The starting design was a 63-residue, three-helix minibinder against S100 calcium binding protein beta from Percomorphaceae. Its first helix lay in a hydrophobic groove, its second touched the rim, and its third ran along the target's C-terminal helix.

Target: MTDLETSIATIISVFQKYSEREGDKHKLKKSELKDLLHDELPDLMAHVKDQSALDNLMEGLDADGDSECNFQEFMTFISVVTVCCHEFFEHEEE

Starting design: QELFLMIILGALIIVFGPESEEENRRIFNRLVDKYVDSERIARRARRRFRRAQRFVRRLRRAQ

Folding the sequences together gives this model.
């Protein structure tokens, strides 16, 4: 498998690893997403000085009913983070 | 750094926040005001958030 194919498979596997823990095994709860961010993105999260900002935001986002993340929403989140990080590195390198 | 925090928080707001882009921008701007001291970093963060909103709008339309 190519690096890109491997990367795609890894993203799917990481989502499933956390989504299969509780409740609907095809969706991430807020707690599962928080665990995923902390455990799977440690280098990015190491740049975050105030972890309470993340906790407060997760609690403050309206959890009216189903505050779960499906795979498509997870991919949207990953896309935003990736594009923003890419733009950051691109400008730093120039 | 503060910019990476704003990237993560911004992404969460866009995906999980209210469906109103205007309300999401207000939420994000409040976070920037609370956690970012540098005006240069704050302007970059706000600009990137608006760009991210446009990106997600385009992405959702393609689905």
């Amino acid at each position: 498998m190519t690096d890109l194919e491997t990367s795609i498979a890894t993203i799917i596997s990481v989502f499933q690893k956390y989504s299969e823990r509780e409740g609907d095994k095809h969706k991430l709860k807020k707690s599962e997403l928080k665990d995923l961010l902390h455990d799977e993105l440690p280098d990015l999260m190491a740049h975050v000085k105030d972890q309470s900002a993340l906790d407060n935001l997760m609690e403050g986002l309206d959890a009216d009913g189903d505050s779960e993340c499906n795979f498509q929403e997870f991919m949207t989140f990953i896309s935003v983070v990736t594009v923003c990080c890419h733009e950051f590195f691109e400008h730093e390198e120039e | 750094q503060e910019l990476f925090l704003m990237i993560i928080l911004g992404a969460l707001i866009i995906v999980f926040g209210p469906e109103s882009e205007e309300e999401n921008r207000r939420i994000f701007n409040r976070l920037v005001d609370k956690y970012v001291d540098s005006e240069r970093i704050a302007r970059r963060a706000r600009r990137r958030f608006r760009r991210a909103q446009r990106f997600v709008r385009r992405l959702r339309r393609a689905q």

All structures and outcomes here are model predictions, and none was checked by experiment.

Let's talk about L9M+R48Y. Binder L9 touched target A53, L54 and L57, and binder R48 rested against target E87. Predicted binding was about the same. M9 kept A53 and L57 and Y48 still met E87, suggesting some tolerance at both positions. The start remained the running best.

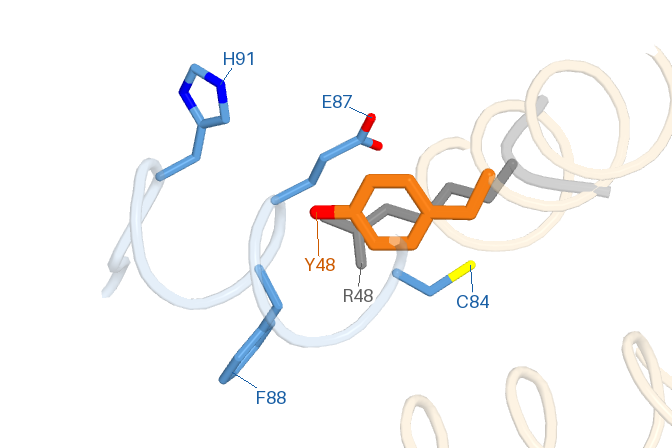
R48Y near target C84, E87, F88 and H91, with the old side chain gray, the new one orange and target residues blue. These views use one predicted model apiece and draw its polar contacts as dashes; some don't hold up in repeat predictions, and the text doesn't count them.

Design F16V+L31I changed a ring touching target L33 and C69 and a helix 2 leucine touching target L57. Predicted affinity decreased. The binder could not be placed reliably, so it is only a guess that valine was too short to replace the ring.

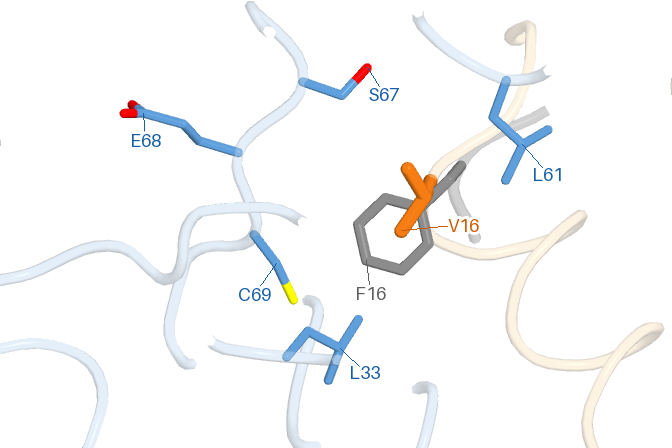
F16V near target L33, L61 and C69.

In Q1H+L3M, the old glutamine shared a backbone hydrogen bond with target H47, and the leucine touched target F88. Set against the running best, this was a roughly equivalent binder in the model. H1 only grazed H47 while M3 kept F88, so that terminal bond probably mattered little.

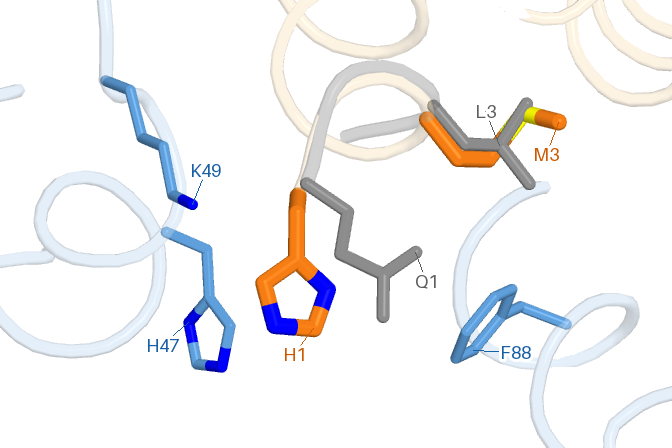
Q1H+L3M near target H47, K49 and F88.

L12F+V15R replaced a leucine contacting target L57, M58 and F77 and a valine contacting target E73, T76 and F77. Computed affinity went down. Yet F12 reached target L33, L37 and L54, and R15 made a salt bridge to E73 and a hydrogen bond to the target's E68 backbone. Crowding or the cost of burying a charge may have outweighed these gains.

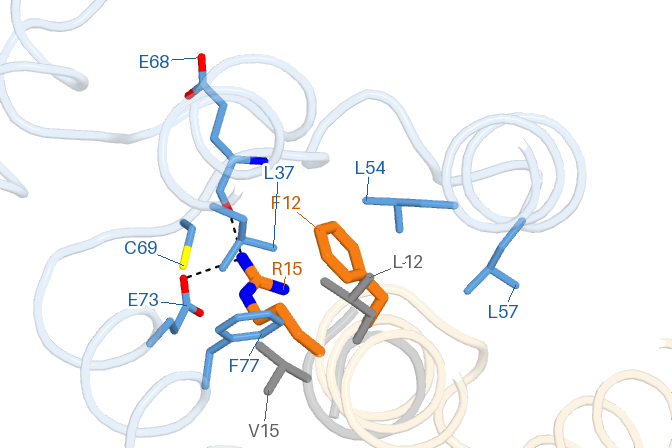
L12F+V15R near target L37, L54, E68, E73 and F77.

A11Q+F16M altered the alanine against target F77 and V80 and the ring against target L33 and C69. The prediction was a steep decline from the running best. No trustworthy placement emerged. A larger polar residue may not fit at position 11, though losing the ring could also be responsible.

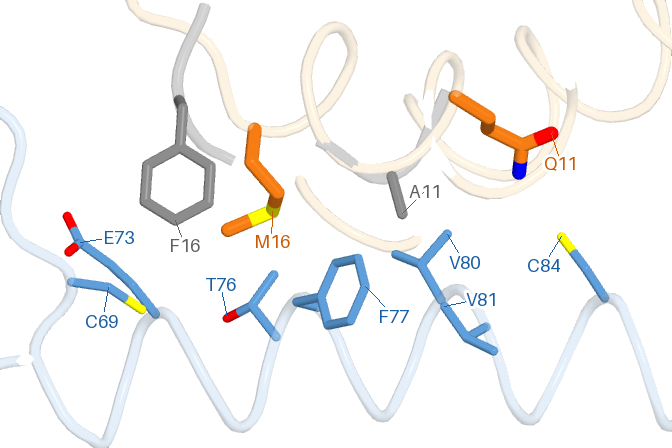
A11Q+F16M laid onto the earlier design's pose, near target C69, F77 and V80.

Consider L9F+F55M, where L9 touched target A53, L54 and L57, and F55 on helix 3 touched target S79 and V83. Modelled binding hardly changed. F9 kept the same partners and M55 added target V80, while binder L12 lost target M58. Both sites seemed to accept other hydrophobic shapes.

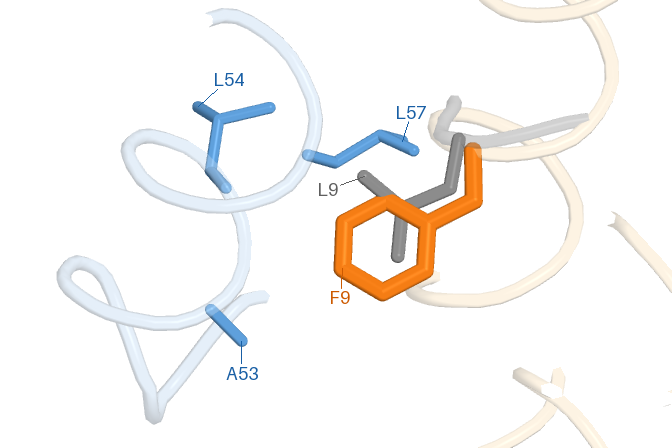
L9F near target A53, L54 and L57.

Design Q1L+F55Y replaced the glutamine bonded to target H47 and the ring on target S79 and V83. Predicted affinity roughly matched the running best. L1 met target K49, Y55 hydrogen-bonded to S79 and touched target V80, and binder I8 gained target V81. The new contacts may simply have offset those lost.

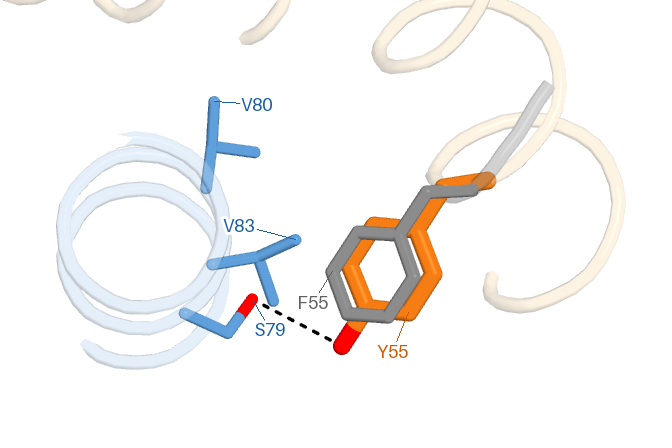
F55Y near target S79, V80 and V83.

R44M replaced a helix 3 arginine that only brushed target F88. The model made this an about equally strong binder. M44 found no lasting partner, so there was probably little gained or lost.

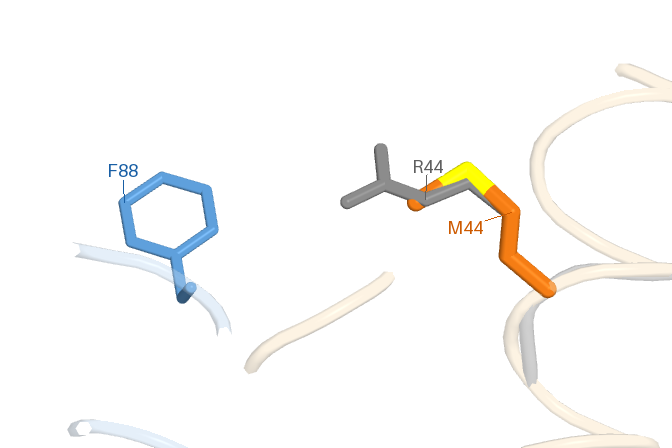
R44M near target F88.

L5Y+F55Y changed the helix 1 leucine touching target V48 and A53, along with the ring on target S79 and V83. Computed affinity went up, and this became the running best. Y5 kept both partners, added target M45 and hydrogen-bonded to the target's L54 backbone, while Y55 again bonded to S79. Binder F4 traded target H47 for C85, binder I8 gained target M45 and F77, and binder L9 lost A53. Tyrosine can both fill space and anchor its hydroxyl. Since Q1L+F55Y was neutral, Y5 is the likelier contributor, although it was never tried alone.

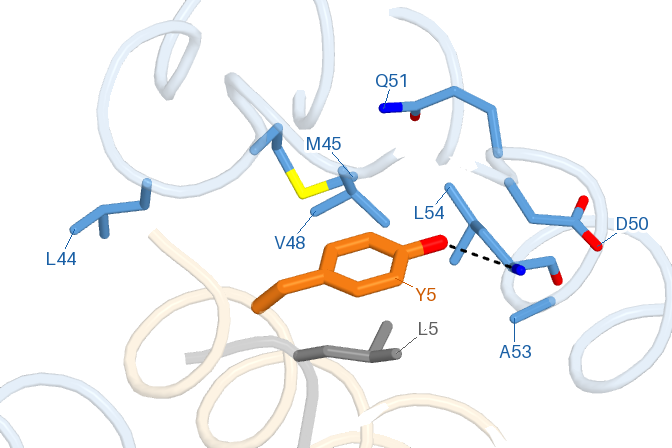
L5Y near target M45, V48, A53 and L54.

R47K altered a helix 3 arginine with no stable target partner. The prediction showed no real departure from the running best. K47 was likewise unengaged, as might be expected of a conservative swap outside the core.

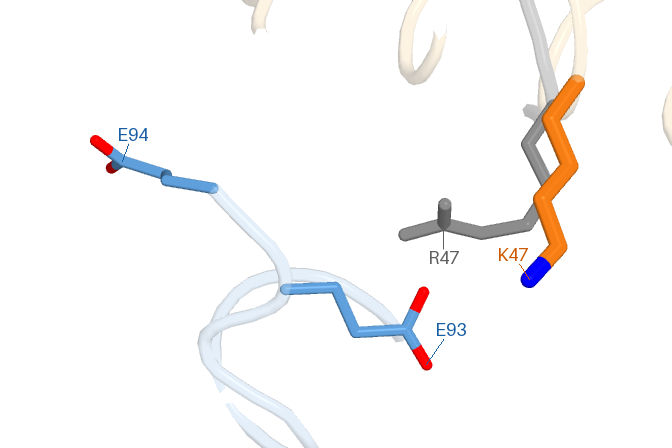
R47K near target E93 and E94.

Take I13V+R40L, where I13 touched target L57 and R40, on helix 3, had no consistent partner. Predicted binding stayed about level. V13 still reached L57 and L40 stayed free, suggesting that isoleucine's extra carbon was dispensable.

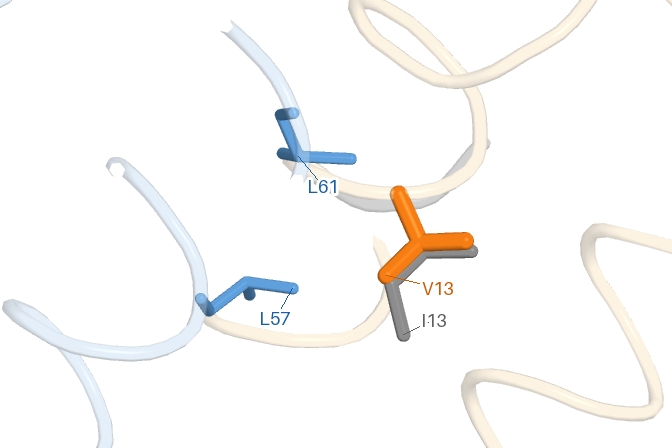
I13V near target L57 and L61.

Design I8M changed an isoleucine by then nestled among target L37, L44, M45, F77 and V81. Modelled affinity decreased relative to the running best. M8 retained only M45 and F77. The branched side chain probably filled this pocket better than a flexible, linear one.

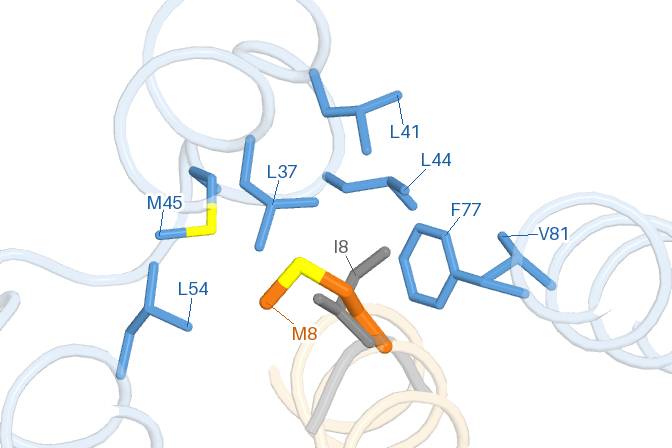
I8M near target L37, L44, M45, F77 and V81.

R48Q replaced an arginine that lay against target E87 and F88 and formed a salt bridge with E87. This was a stronger predicted binder and became the running best. Q48 hydrogen-bonded to the target's C84 backbone, and binder R44 to its H91 backbone, though binder L59 lost target T76. The shorter amide may have let helix 3 settle more favorably, outweighing an exposed salt bridge.

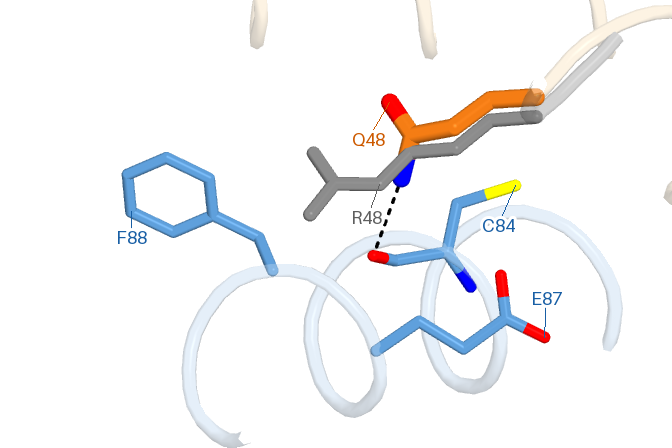
R48Q near target C84, E87 and F88.

A11V+R40N changed the alanine on target F77 and V80 and an arginine that now formed a salt bridge with target E93. Computed affinity fell sharply. V11 added target V81, but binder I7 lost V81, binder V15 lost target T76 and F77, and N40 made no lasting contact. Together with A11Q+F16M, this suggests that bulk at position 11 disturbs the seating of helix 1, though the lost salt bridge may share the blame.

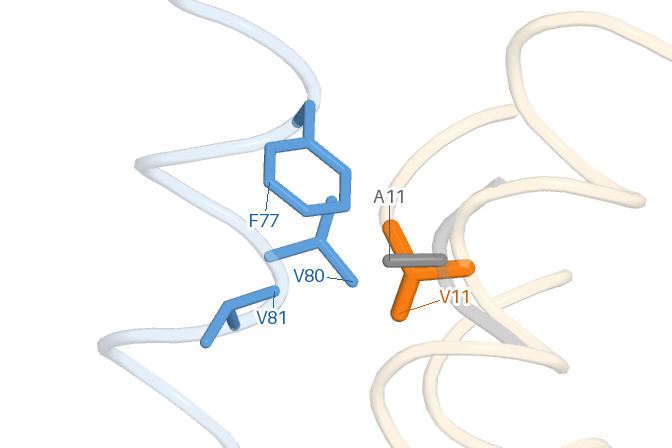
A11V near target F77, V80 and V81.

In F4L+Y5L, the old F4 touched target L44, C85 and F88, while Y5 touched target M45 and A53 and bonded to the L54 backbone. The predicted decline was large. L4 met target L44 and H47, L5 met only target V48, and binder I7 and I8 also lost contacts. The two rings probably helped seat their neighbors, but their shares cannot be separated.

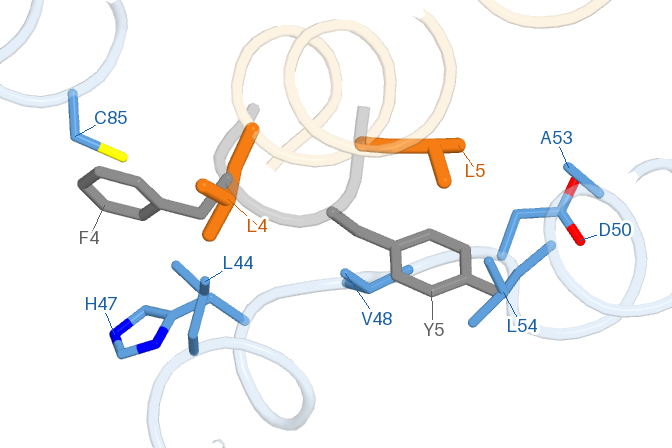
F4L+Y5L near target L44, H47, V48, L54 and C85.

Now for F16N+R40Y, which replaced the ring on target L33, C69 and E73 and the arginine paired with target E93. It hurt modelled binding. N16 only skimmed target L33, L61 and C69, and Y40 found no regular partner. A small polar amide probably suits this hydrophobic patch poorly, although the salt bridge disappeared too.

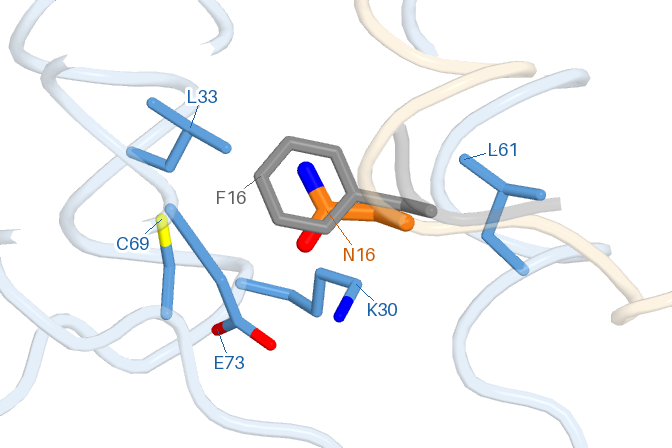
F16N near target L33, L61, C69 and E73.

Design Y5I+R40M changed the tyrosine contacting target M45, A53 and L54, plus the same arginine on target E93. Predicted affinity decreased. I5 touched target M45 and V48 but had no hydroxyl for the L54 bond, and M40 was unengaged. Either lost polar interaction could explain the drop.

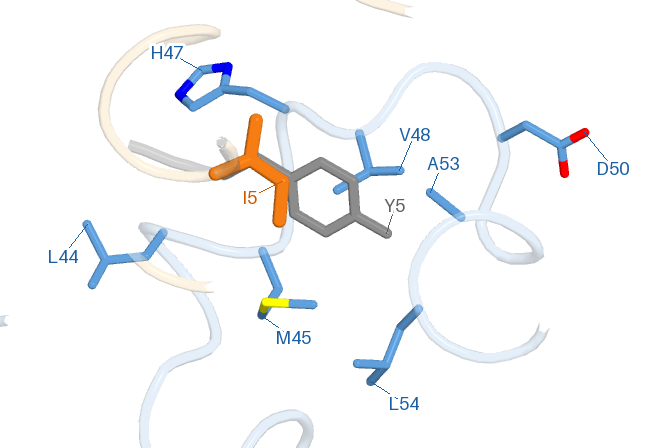
Y5I near target M45, V48, A53 and L54.

Y55W+Q63M replaced the tyrosine bonded to target S79 and resting on V80 and V83, and a terminal glutamine grazing target Q72. Against the running best, this was a weaker predicted binder. W55 made only faint contact with S79 and V80, as did M63 with Q72. Tryptophan may be too bulky for a site that accepted phenylalanine, methionine and tyrosine.

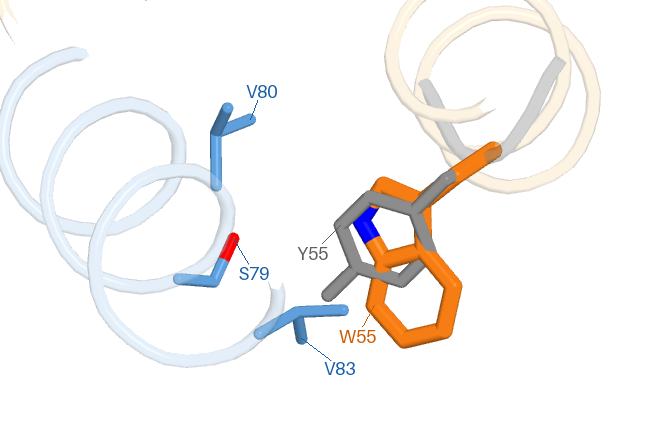
Y55W near target S79, V80 and V83.

L3M+A62L changed the leucine on target F88 and a helix 3 alanine with no stable partner. Computed affinity rose, making this the running best. M3 kept F88 and L62 stayed off the target, while binder I7 gained target C85 and binder Q48 nestled against target C84. These contacts do not clearly explain the gain, and L3M had been neutral alongside Q1H, so neither edit can take the credit.

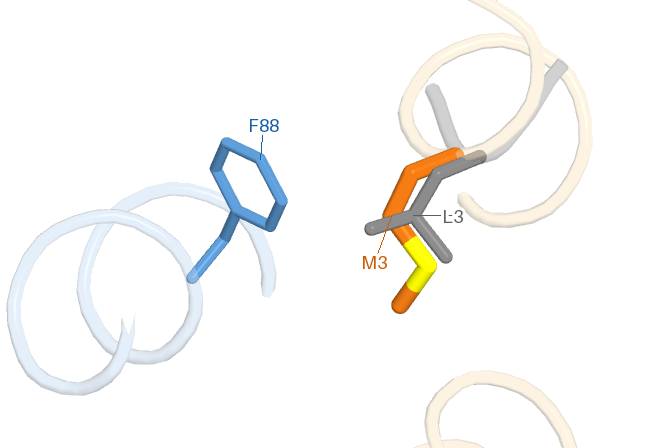
L3M near target F88.

The overall best was L3M+L5Y+R48Q+F55Y+A62L, predicted to bind far better than the start, with a confidently modelled interface.

Final design: QEMFYMIILGALIIVFGPESEEENRRIFNRLVDKYVDSERIARRARRQFRRAQRYVRRLRRLQ

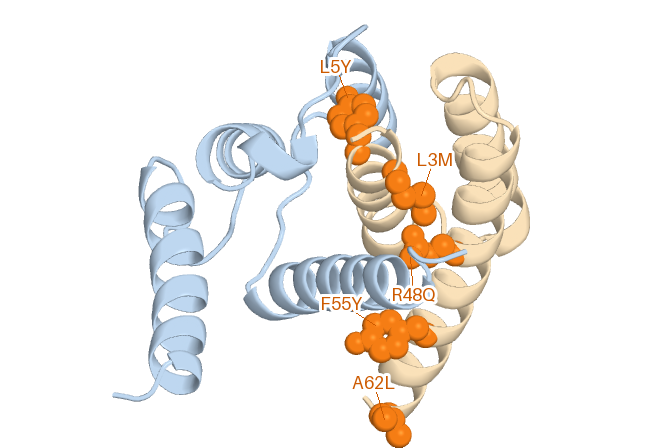
The final complex, with the target pale blue, the binder pale orange and side chains that differ from the start as orange spheres.

For this target, the predictions favor a hydrophobic helix 1 carrying the interface. On the binder, that means F4 against target L44, C85 and F88, Y5 reaching the target's L54 backbone, and branched I8 in the central pocket. It also means a small A11 facing target F77 and V80, aliphatic L12 and V15, and a ring at 16 beside target L33 and C69. On helix 3, they favor glutamine at 48 for the target's C84 backbone and accept tyrosine at 55 beside target S79. Binder R40 may be worth keeping where it can reach target E93, while positions 1, 9, 13 and 47 tolerated the swaps tried.

The designs predicted to do worse enlarged position 11, removed the rings at 4, 5 or 16, put methionine at 8, combined bulk at 12 with charge at 15, or put tryptophan at 55. Of these, only I8M was tried alone, so the other warnings are less certain.